# Substitutions in a minibinder against ribonuclease P protein component 4

The target is ribonuclease P protein component 4 from unclassified Thermoplasmatales.

Target sequence: MRSRWYTLKHEKRLQLSKKDAELIARDRIKSLVELAAASHEMEPRYIILAESIARRMDITLPQSIKRSYCKRCKHLYDGKSRMRIKKGIVTITCSHCSDVRRLPYRPG

Starting binder sequence: MSERERRRRRLRQLRVLAFRVLMRLLEYIDRAYEAGLISRRARRRALRTIRRYMRAYARIGRQVAAIEALQ

Every structure and effect described here comes from computational prediction, not from measurement.

## Arg15Ile and Tyr33Leu

Both substitutions lie in the binder's first helix. Arg15 hydrogen-bonds to the backbone of target Asp78, close to the like-charged target Lys80, while Tyr33 has no consistent contact. The candidate ranks far lower than the starting sequence and cannot be placed reliably on the target. Isoleucine's side chain cannot hydrogen-bond, which may matter in this polar spot.

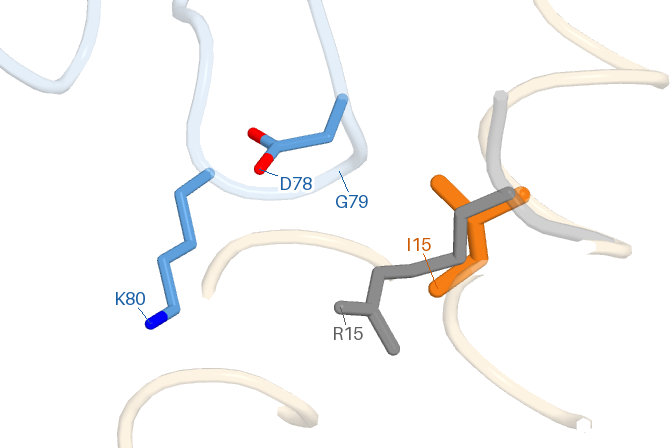
Arg15Ile beside target Asp78, Gly79 and Lys80, with the old side chain in gray, the new one in orange and the target's residues in blue. Dashes in these pictures mark polar contacts in a single prediction; the text follows the consensus of the predictions, so the two can differ.

## Phe19Leu and Asp30Glu

On the first helix, Phe19 rests against target Tyr77, Met83 and Ile92. Asp30 lies along target Tyr105 to Pro107 and hydrogen-bonds to the Arg106 backbone. The predicted effect is strongly negative, and no dependable complex forms. Leucine may underfill the hydrophobic site, or the longer glutamate may misplace its carboxylate.

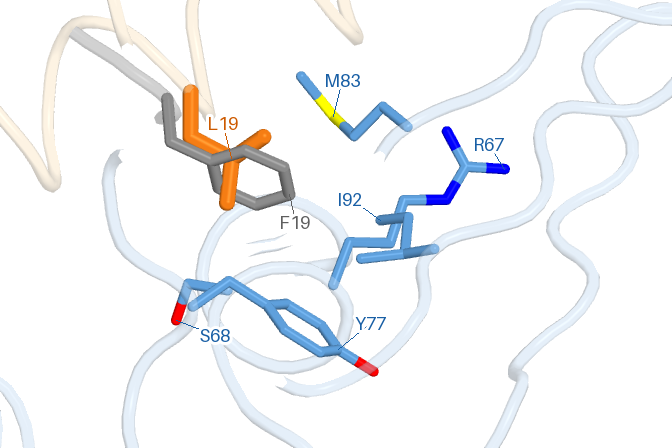
Phe19Leu among target Arg67, Ser68, Tyr77, Met83 and Ile92.

## Tyr57Ile and Gly61Leu

On the second helix, Tyr57 covers target Gly79 and Met83 and hydrogen-bonds to the Gly79 backbone. Gly61 only grazes target Gly79 and Lys80. This candidate is expected to be a much weaker binder, and its position is uncertain. It plausibly suffers from losing the tyrosine's ring and hydroxyl, or from added bulk near the target loop.

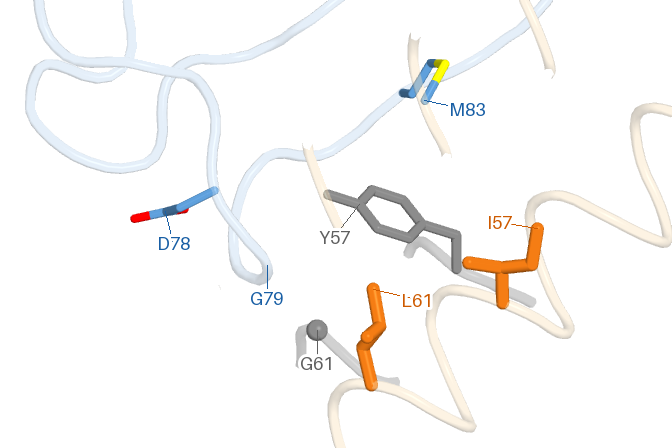
Tyr57Ile and Gly61Leu, with target Asp78, Gly79 and Met83.

## Arg15Glu and Met23Trp

Binder Arg15 holds the backbone of target Asp78, and Met23, two turns along, just brushes target Arg67 and Leu103. The pair is predicted to be highly beneficial, and the candidate becomes the parent sequence.

Trp23 spreads across target Arg67, Val90, Leu103 and Tyr105, probably filling a hydrophobic surface that methionine leaves open. Glu15 lies against target Asp78 and Gly79 and hydrogen-bonds to the Gly79 backbone. It trades a like charge near target Lys80 for one near Asp78, so charge alone is an unlikely explanation.

Binder Phe19 now also reaches target Arg67 and Ser68, and binder Arg8 bonds to the target Ala38 backbone. Binder Arg12 and Arg20 lose salt bridges to target Asp78 and Glu34, respectively. The gain cannot be assigned to either substitution alone.

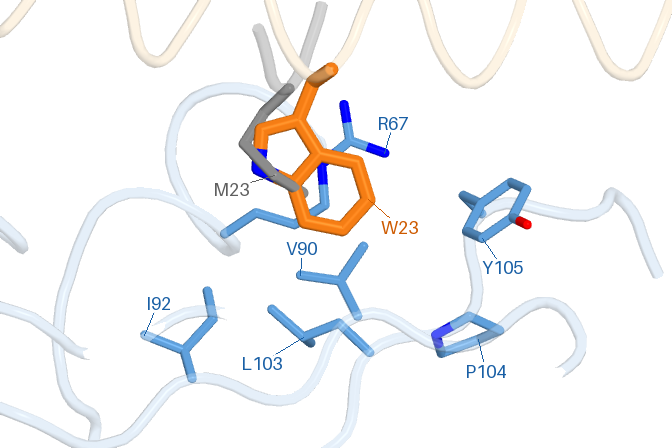
Met23Trp with target Arg67, Val90, Ile92, Leu103, Pro104 and Tyr105.

## Glu15Asp and Arg43Asp

In the new parent, Glu15 touches target Asp78 and Gly79. Arg43, on the second helix, hydrogen-bonds to target Tyr105 but sits near the positive target Arg106. The candidate ranks lower.

Asp43 forms a salt bridge with target Arg106 in place of the Tyr105 bond. Asp15 keeps the hydrogen bond to target Gly79 but no longer packs against it, and binder Phe19 leaves target Arg67. The lost contacts may outweigh the improved charge pairing.

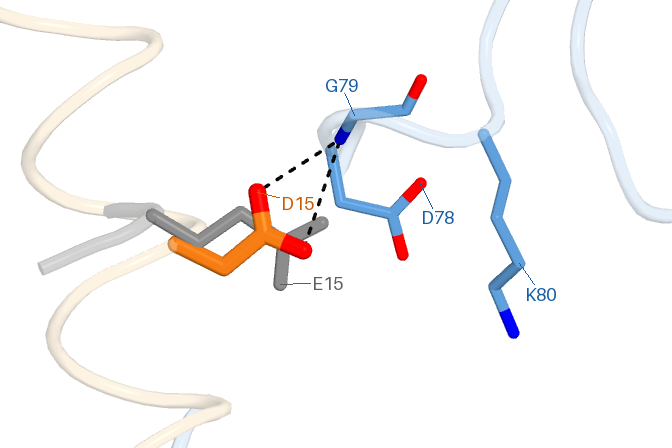
Glu15Asp near target Asp78, Gly79 and Lys80.

## Arg43Phe and Tyr57Leu

Binder Arg43 bonds to target Tyr105. Tyr57, in this parent, bonds to the backbone of target Asp78 and lies over Asp78, Gly79 and Met83. Replacing both is predicted to be very harmful, leaving no trustworthy docking arrangement. Neither new side chain can make those hydrogen bonds, a possible cause.

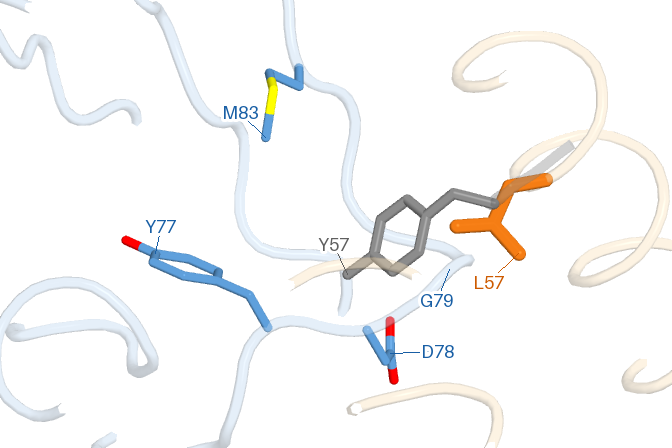
Tyr57Leu with target Tyr77, Asp78, Gly79 and Met83.

## Trp23Gln and Tyr57Asn

These substitutions remove two binder rings, Trp23 from the patch around target Val90 and Leu103, and Tyr57 from target Asp78, Gly79 and Met83. A far weaker binder is expected, and the complex is poorly defined. Small amides presumably cannot cover the same surface. Asparagine can hydrogen-bond, but it lacks tyrosine's reach.

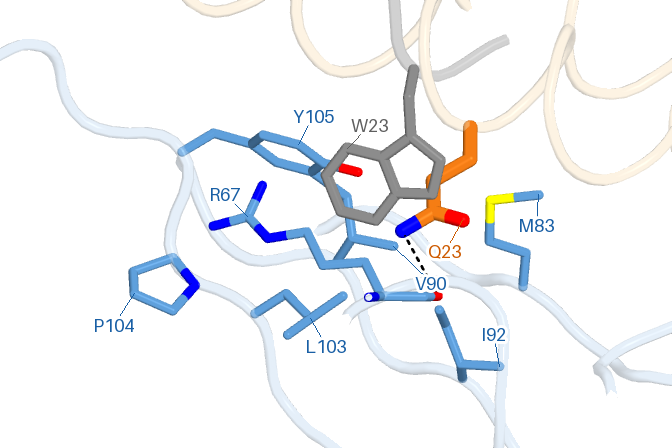
Trp23Gln with target Arg67, Met83, Val90, Leu103 and Tyr105.

## Glu27Tyr and Arg51Phe

Glu27, on the first helix, forms a salt bridge with target Arg67. Arg51, on the second, hydrogen-bonds to the backbone of target Ile85. The candidate ranks far below the parent, with no settled placement. Aromatic bulk seems a poor exchange for at least one of these polar links.

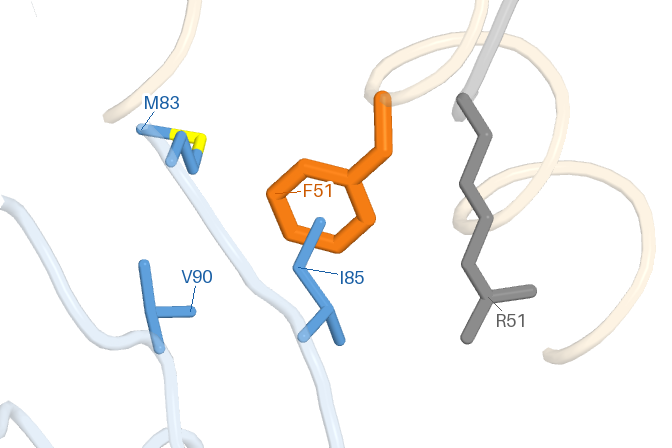
Arg51Phe beside target Met83, Ile85 and Val90.

## Arg8Trp and Asp30Tyr

Binder Arg8 bonds to the target Ala38 backbone, while Asp30 touches target Tyr105 and forms a salt bridge with Arg106. The pair is predicted to be neutral, and the parent sequence stays.

Trp8 leans on target Ala38 and His40, and Tyr30 lies along target Tyr105 to Pro107. Binder Glu27 and Arg31 also reach Pro107, while binder Arg43 loses its bond to Tyr105. At these edges of the interface, new packing may roughly repay the lost polar bonds.

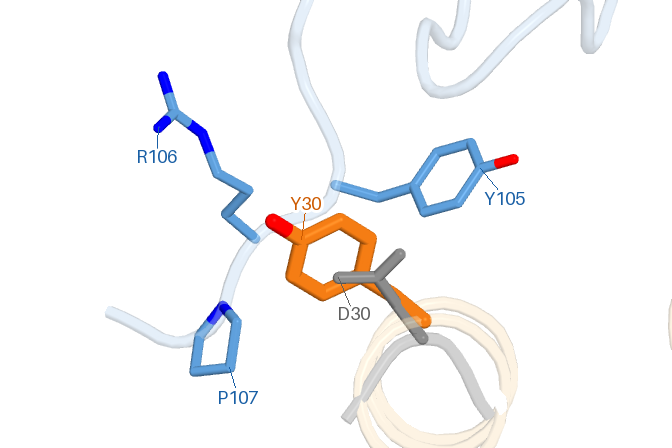
Asp30Tyr along target Tyr105, Arg106 and Pro107.

## Arg8Tyr and Met54Phe

Binder Arg8 holds the target Ala38 backbone, and Met54, on the second helix, sits against target Met83 and Ile85. Here the predicted effect is large and negative.

Tyr8 makes only glancing contact with target Ala38 and His40, and Phe54 touches the same residues as methionine. Binder Asp30 and Arg43 both lose contact with target Tyr105. The rigid ring may shift the helices, although the contacts do not fully explain so large a drop.

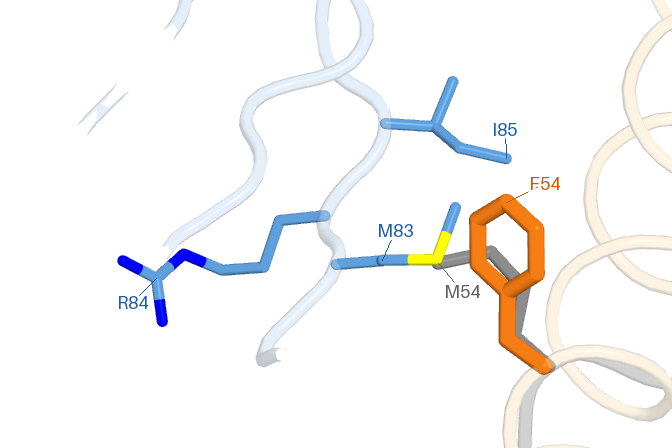
Met54Phe against target Met83, Arg84 and Ile85.

## Glu15Asp and Leu22Gly

Binder Glu15 meets target Asp78 and Gly79, and Leu22, also on the first helix, contacts target Met83. This combination is predicted to be severely deleterious, and no reliable complex emerges. Glycine removes a hydrophobic side chain and tends to destabilize helices, which may compound any cost of shortening residue 15.

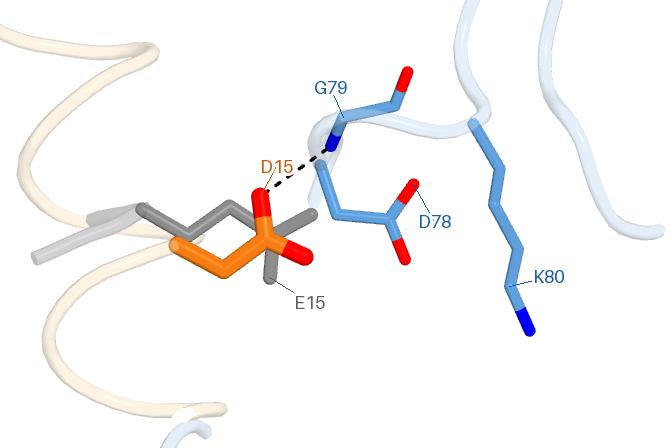
Glu15Asp with target Asp78, Gly79 and Lys80.

## Leu26Trp and Ala58Gln

Leu26, on the first helix, touches target Ile85 and Tyr105. Ala58, on the second, skims target Gly79. The candidate ranks much lower and has no convincing position on the target. Both replacements are larger, so crowding is a reasonable suspicion.

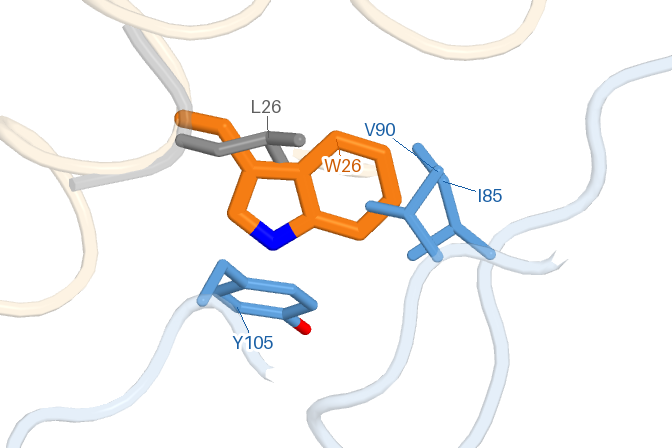
Leu26Trp, overlaid on the parent's pose, with target Ile85, Val90 and Tyr105.

## Gly61Gln and Glu68Gln

Late in the second helix, Gly61 lightly contacts target Gly79 and Lys80, and Glu68 lightly contacts target His40. The substitutions are predicted to be very harmful, with the docking left uncertain. Such sparse contacts explain little, but both candidates that enlarge Gly61 fare badly, hinting at limited room there.

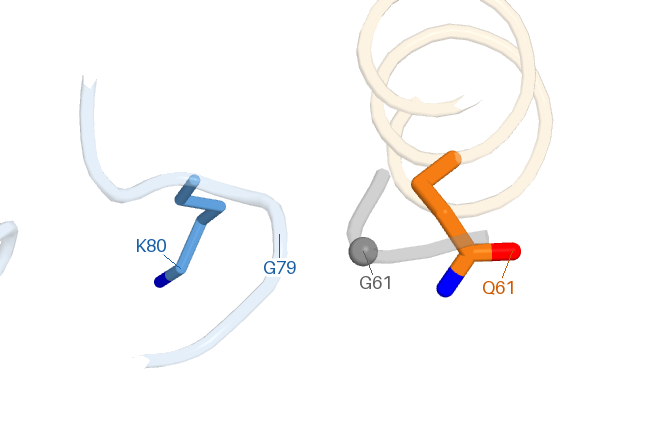
Gly61Gln, overlaid on the parent's pose, near target Gly79 and Lys80.

## Arg9Gln and Val64Ile

Neither Arg9, early in the first helix, nor Val64, late in the second, has a persistent contact with the target. The candidate is expected to be a stronger binder and becomes the parent sequence.

The new residues make no steady contact either, and binder Arg8 loses its bond to target Ala38, so the contacts do not explain the gain. Less repulsion within an arginine-rich stretch, or better packing between the helices, might contribute.

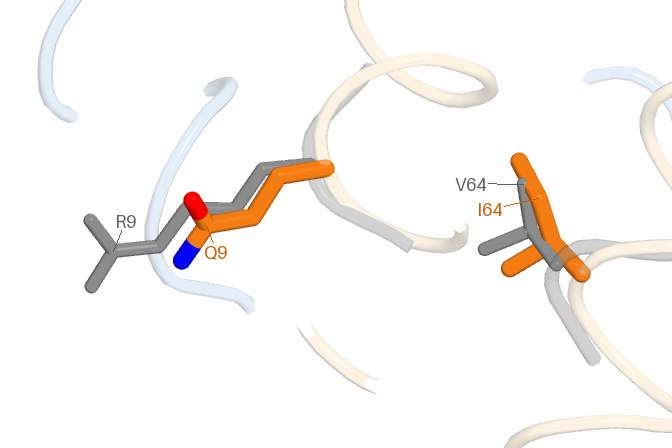
Arg9Gln and Val64Ile, with no target residue close enough to be drawn.

## Arg8Ala and Trp23Leu

Binder Arg8 now only brushes target Ala38, whereas Trp23 still covers target Arg67, Val90, Leu103 and Tyr105. The predicted effect is sharply negative, and the binder finds no reliable placement. Trp23 is the likelier loss. Methionine, glutamine and leucine here all accompany much lower rankings, suggesting that the site needs a broad ring as well as hydrophobicity.

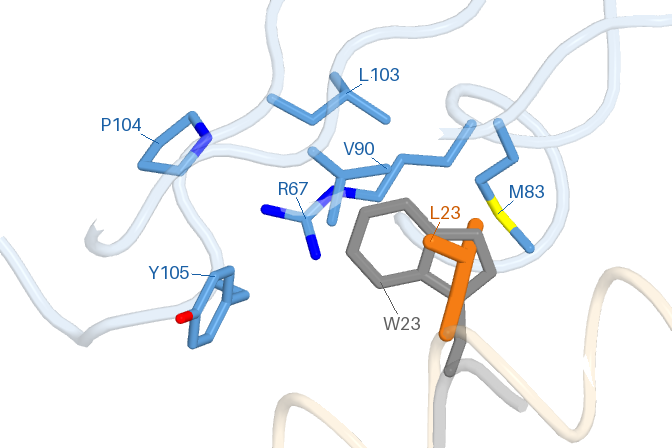
Trp23Leu with target Arg67, Met83, Val90, Leu103 and Tyr105.

## Arg12Tyr and Arg51Ala

Arg12, on the first helix, forms a salt bridge with target Glu43, rests on target Ala37 and bonds to its backbone. Binder Arg51 bonds to the target Ile85 backbone. The candidate ranks far lower, and the complex is ill defined. Tyrosine cannot form the salt bridge and alanine cannot reach the backbone, so either loss could be responsible.

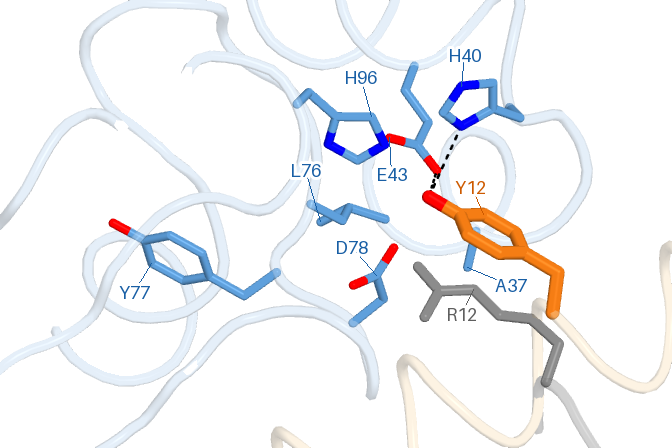
Arg12Tyr near target Ala37, His40, Glu43 and Asp78.

## What the predictions favor for this target

The best design carries Arg9Gln, Arg15Glu, Met23Trp and Val64Ile. It has a confidently modelled interface and is expected to be a much stronger binder than the starting sequence.

Final binder sequence: MSERERRRQRLRQLEVLAFRVLWRLLEYIDRAYEAGLISRRARRRALRTIRRYMRAYARIGRQIAAIEALQ

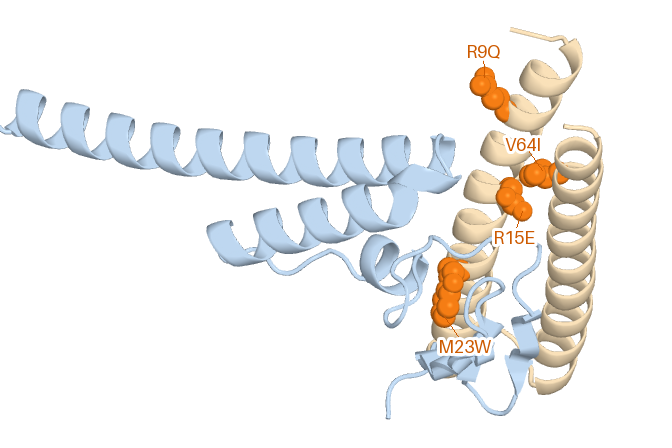
The final complex, with the target in pale blue, the binder in pale orange and the substituted side chains as orange spheres.

Because the substitutions come in pairs, each preference is an inference. The predictions favor an aromatic core on the binder: Trp23 over target Arg67, Val90, Leu103 and Tyr105, Phe19 against target Tyr77, Met83 and Ile92, and Tyr57 both covering and hydrogen-bonding to the target loop at Asp78. Aliphatic Leu22, Leu26 and Met54 suit the neighboring surface formed by target Met83, Ile85 and Tyr105.

Around this core, they favor long polar side chains. Binder Arg12, Arg20 and Glu27 pair with target Glu43, Glu34 and Arg67, respectively, with the Arg20 bridge present again in the final model. Binder Glu15 and Arg51 reach the target backbone at Gly79 and Ile85. Binder Asp30 pairs with target Arg106, although tyrosine there appears tolerated alongside Trp8.

The predictions disfavor shrinking the core aromatics, putting glycine at binder position 22, stripping away the polar links of binder Arg12, Glu27 and Arg51, and adding bulk at binder positions 26, 54, 58 or 61.